A glutamate stands out from a helix of urease subunit gamma from Proteus hauseri, a charge beside a patch of leucines and alanines. Two loops of the starting nanobody, CDR2 and CDR3, meet at this spot on the target.

Target sequence: MELTPREKDKLLLFTAGLVAERRLAKGLKLNYPESVALISCAIMEGAREGKTVAQLMSEGRAVLTAEQVMEGIPEMIKDIQVECTFPDGTKLVSIHDPIV

Starting binder sequence: QVQLQESGGGLVQAGGSLRLSCAASGRDSSLLTMGWYRQAPGKEREFVATIFLLGDTDYADSVKGRFTISRDNAKNTVYLQMNSLKPEDTAVYYCAASKRYKPIREYVNPSDLYWGQGTQVTVSS

Every structure and every change in binding described here is computed, not measured. Residues are numbered sequentially along each chain, not by an antibody scheme.

The binder's L32 rests on target V63 and its R100 on T65, while its Y101 hydrogen-bonds to that glutamate, E21, and lies against L24, L38 and V63. Taken together, are L32F, R100I and Y101F enhancing, neutral or detrimental?

Strongly detrimental, by prediction. The variant has no reliable docked position. Losing the tyrosine hydroxyl may matter, but no single substitution can be blamed. The starting design remains the incumbent.

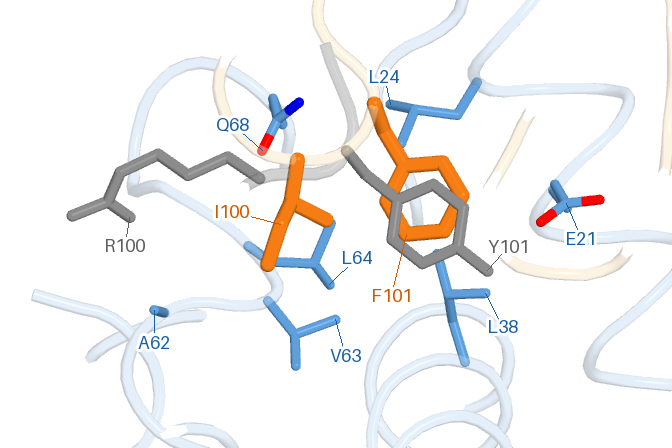
Y101F and R100I near target E21, L24 and V63, with old side chains gray, new ones orange and target residues blue. Dashes in these pictures mark polar contacts in a single prediction; the description keeps to bonds found in a majority of the models.

Binder L54 nestles among target G17, L18, E21 and C41. Is binding lower or higher after L54Q?

Predicted binding is far lower, and the variant, which cannot be placed with confidence, is dropped. A polar amide probably suits this largely nonpolar hollow poorly.

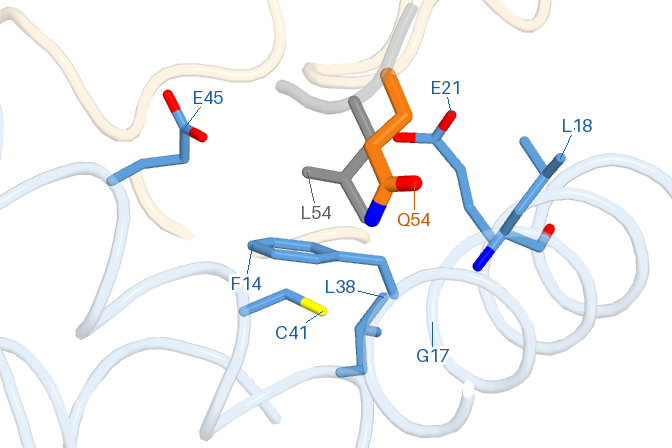
L54Q among target G17, L18, E21 and C41.

Is Y101K, which replaces the binder's ring against target E21, L24, L38 and V63, a gain-of-affinity substitution?

No, it sharply reduces predicted affinity, so the incumbent stands. No dependable binding mode emerges. Lysine could in principle pair with E21, but it likely cannot replace a broad ring on the nonpolar side chains.

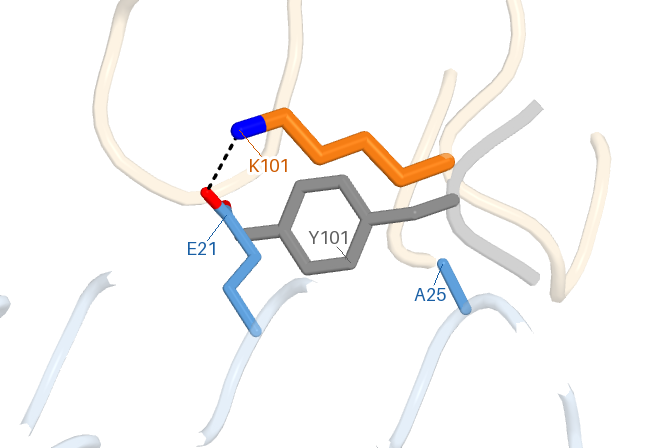
Y101K with target E21 and A25, the old binder laid onto the new pose.

Binder L32 touches target V63. How does L32W change affinity?

It probably leaves it unchanged, according to the prediction, and is not kept. Tryptophan reaches target A42 as well as V63, while binder L54 loses contact with target C41. There seems to be room for bulk but no net reward.

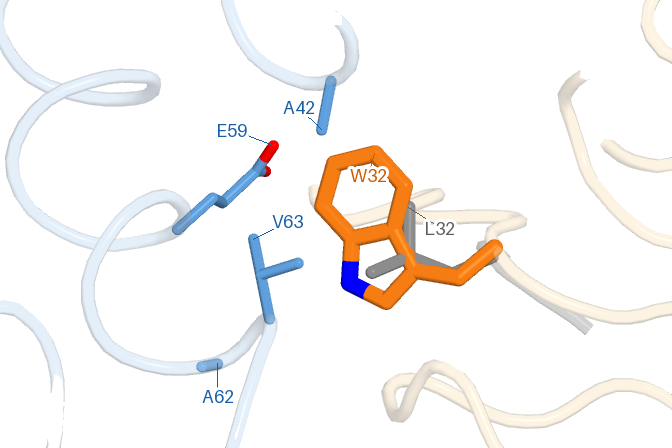
L32W near target A42, E59, A62 and V63.

Binder P103, in CDR3, has no consistent contact with the target. Is the P103R variant predicted to be the better binder?

Yes, and it becomes the incumbent. Arginine hydrogen-bonds to the backbone of target A25 and lies along A25, K26 and G27, where a helix ends. Exposed carbonyls there may welcome its positive charge, or the binder's loop may benefit from losing a rigid proline.

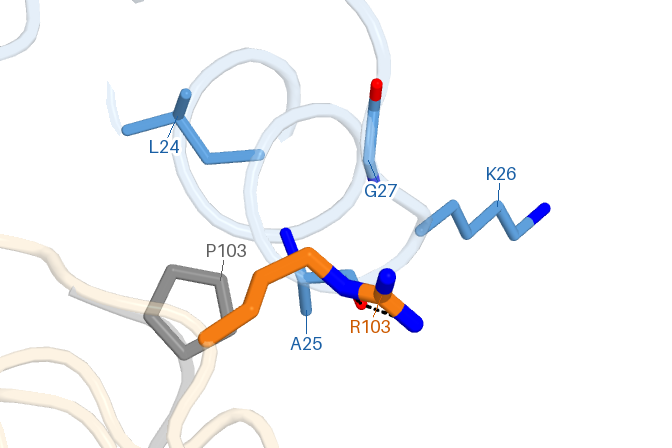
P103R beside target L24, A25, K26 and G27.

With binder R103 now against target A25, K26 and G27, does R103N make the binder stick better?

No, modelled binding stays roughly where it was, and arginine is retained. Asparagine only grazes A25, which suggests that the earlier gain owes more to removing proline than to arginine's contacts.

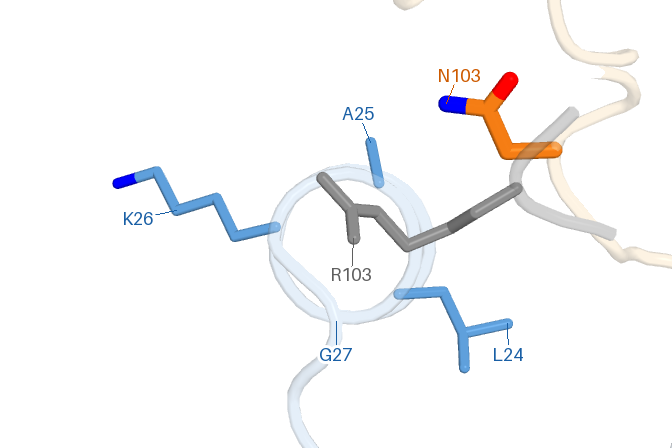
R103N beside target L24, A25, K26 and G27.

In the incumbent, binder R100 hydrogen-bonds to the backbone of target A62 and leans on A62 and T65. Is R100Y enhancing, neutral or detrimental?

Detrimental to computed affinity, so R100 stays. Tyrosine covers target A62, V63 and T65 but makes no such hydrogen bond, and the binder's S30 and L32 lose contacts with target E59 and V63, respectively. The added packing apparently cannot repay those losses.

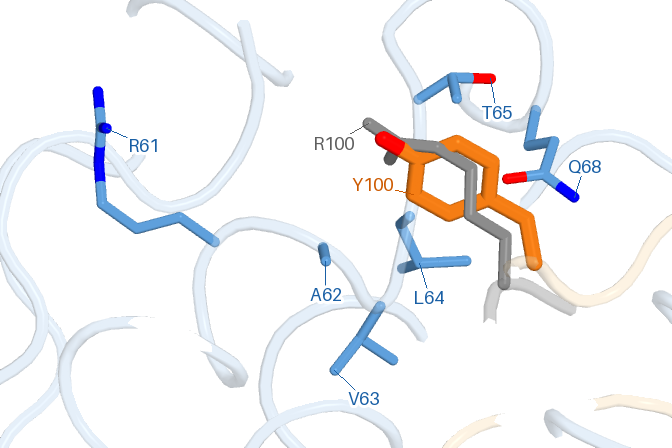
R100Y near target A62, V63 and T65.

Binder Y101 still bonds to target E21 and, through its backbone, Q68, while covering L24, L38 and V63. Is binding lower or higher after Y101N?

Lower in the model, and the tyrosine is kept. Asparagine preserves both hydrogen bonds and adds one between its backbone and that of V63, yet it packs only against L24. Polar bonds alone thus seem insufficient without the ring's nonpolar coverage.

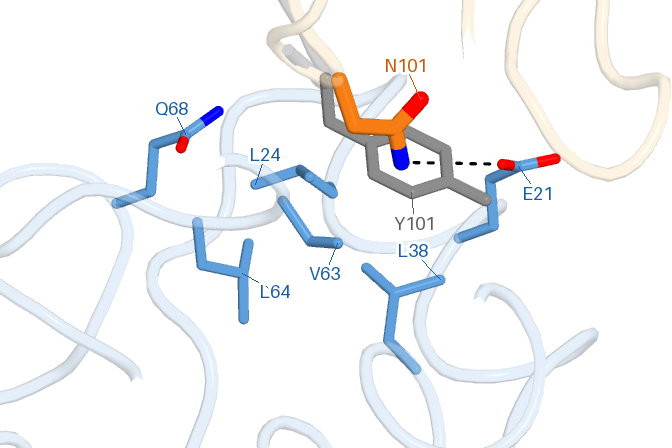
Y101N among target E21, L24, L38, V63 and Q68.

Binder K99 merely brushes target A62. Is K99F a gain-of-affinity substitution?

No, predicted affinity is essentially unchanged, and the incumbent holds. Phenylalanine is just as loosely associated with A62, so this position probably contributes little directly.

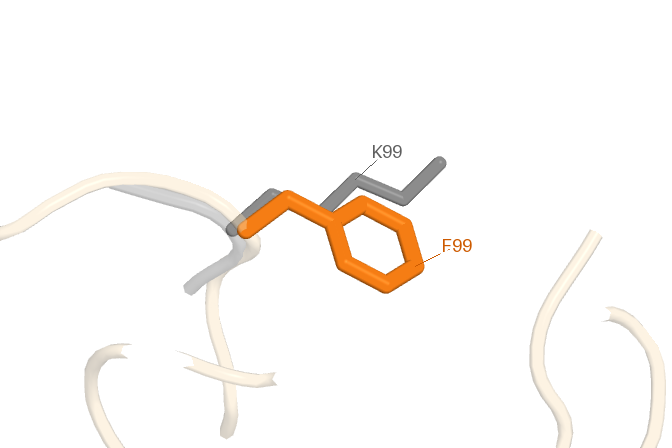
K99F, with no target residue close enough to be drawn.

Binder D28, in CDR1, sits near target E59, another negative charge. How does D28Y change affinity?

It is expected to lower it greatly, and is discarded. The variant finds no convincing placement on the target. Removing a repulsion should in principle help, so the contacts do not explain this result.

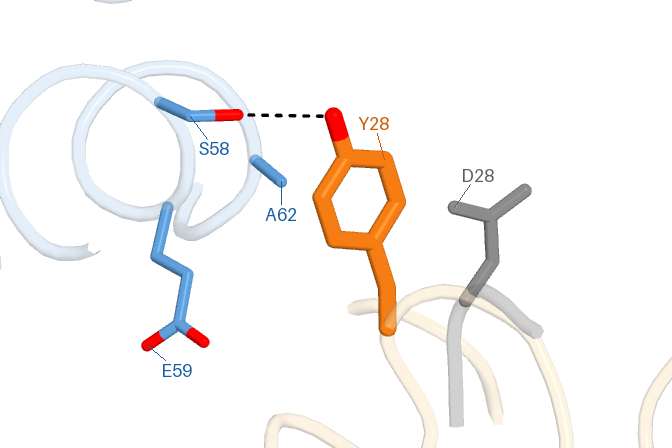
D28Y with target S58, E59 and A62, the old binder laid onto the new pose.

Binder S30 hydrogen-bonds to target K51 and E59, and binder F52 lies on E21 and A25. Binder D56 forms a salt bridge with target R22 but brings its charge close to E21. Is the variant combining S30N, F52Y and D56S predicted to be the better binder?

Yes, by a wide margin, and all three substitutions enter the incumbent. N30 only skims target E49 and K51, and Y52 keeps the old ring's contacts. S56 gives up the salt bridge but adds a side-chain hydrogen bond to E21. Relief of repulsion at E21 is a plausible cause, though no substitution is tested alone.

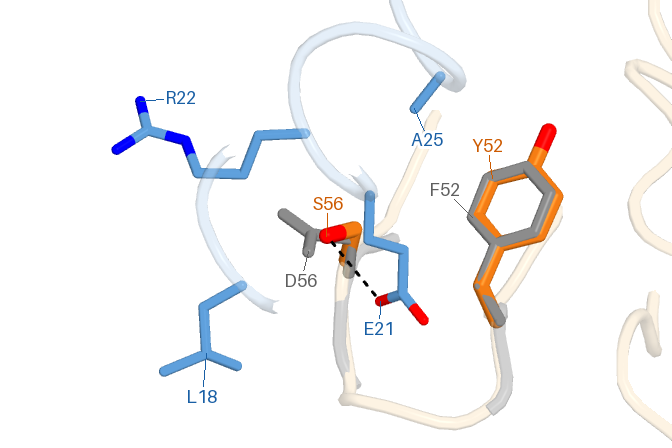
D56S and F52Y near target L18, E21, R22 and A25.

Binder L32 now contacts target A42 and V63. Does L32I make the binder stick better?

Yes, it improves predicted binding and is carried forward. Isoleucine rests on V63 alone, so added contact is not the explanation. Its branching near the backbone might steady CDR1.

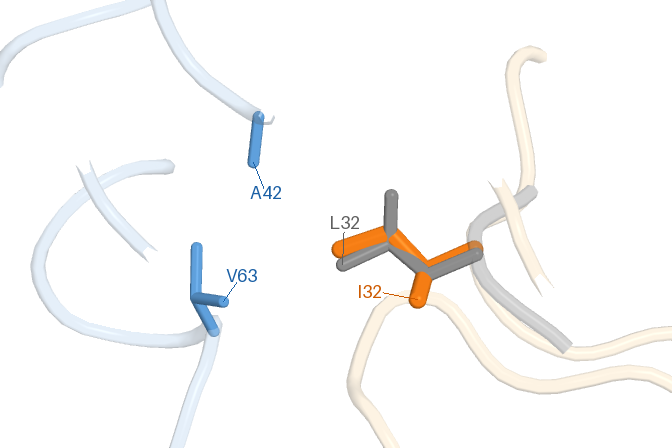
L32I beside target A42 and V63.

Binder K102 makes only glancing contact with target Q68. Is K102V enhancing, neutral or detrimental?

Slightly enhancing in the prediction, enough to join the incumbent. Valine hardly meets Q68 either, but the neighbouring binder R103 gains a hydrogen bond to the backbone of target L24. The benefit may come indirectly, through loop shape.

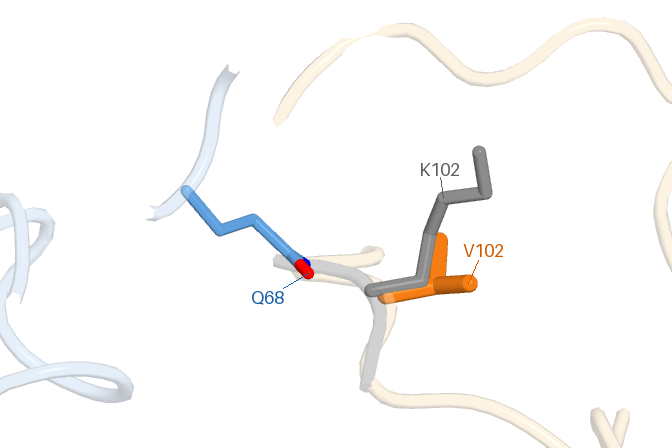
K102V beside target Q68.

Binder S56 lies against target E21 and R22, bonding to E21 through both backbone and hydroxyl. Is binding lower or higher after S56V?

Neither; computed binding is essentially the same, and serine stays. Valine keeps the backbone bond and the packing, so the hydroxyl looks dispensable. If this position contributes to the earlier gain, losing the negative charge is the likelier reason.

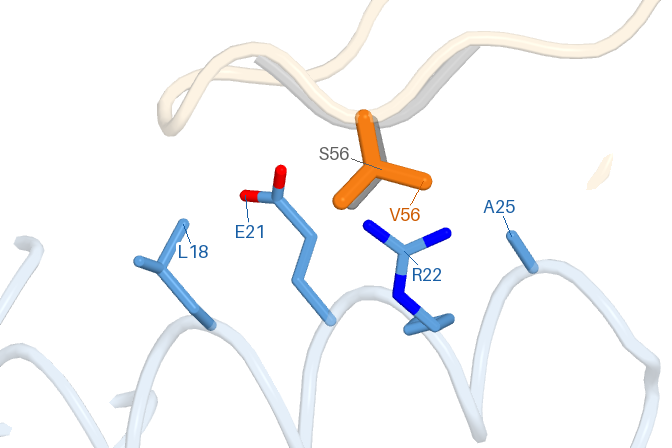
S56V near target L18, E21, R22 and A25.

The best design overall carries S30N, L32I, F52Y, D56S, K102V and P103R. It has a confidently modelled interface and is predicted to bind far better than the start.

Its sequence: QVQLQESGGGLVQAGGSLRLSCAASGRDSNLITMGWYRQAPGKEREFVATIYLLGSTDYADSVKGRFTISRDNAKNTVYLQMNSLKPEDTAVYYCAASKRYVRIREYVNPSDLYWGQGTQVTVSS

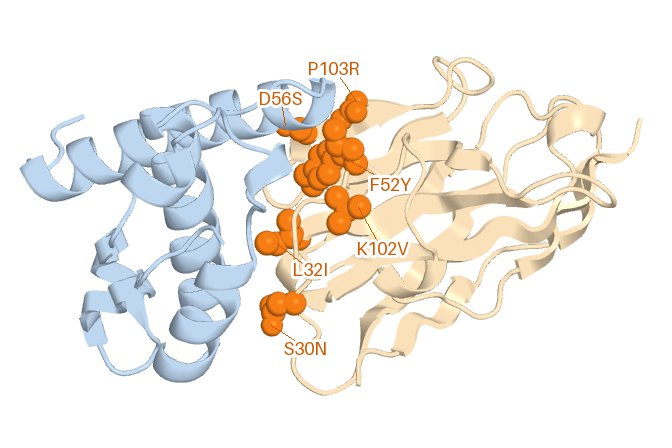
The whole final complex, with the target pale blue, the binder pale orange and side chains that differ from the start as orange spheres.

What does this target want from a binder?

The predictions favor surrounding target E21 with hydrogen bonds, from the backbone of binder residues 53 to 56 and the hydroxyl of Y101, while covering the nonpolar surface nearby. On the binder, that means leucine at 54, tyrosine at 101 and isoleucine at 32, with arginine preferred to tyrosine at 100. Asparagine at 30, tyrosine at 52 and a small uncharged residue at 56 are favored as a group. Arginine and asparagine serve similarly at 103, and valine helps slightly at 102.

The predictions argue against a polar side chain at binder position 54, giving up the ring at 101, proline at 103, tyrosine at 28 and, more tentatively, a negative charge beside target E21. Extra bulk at binder position 32 or 99 brings no predicted gain.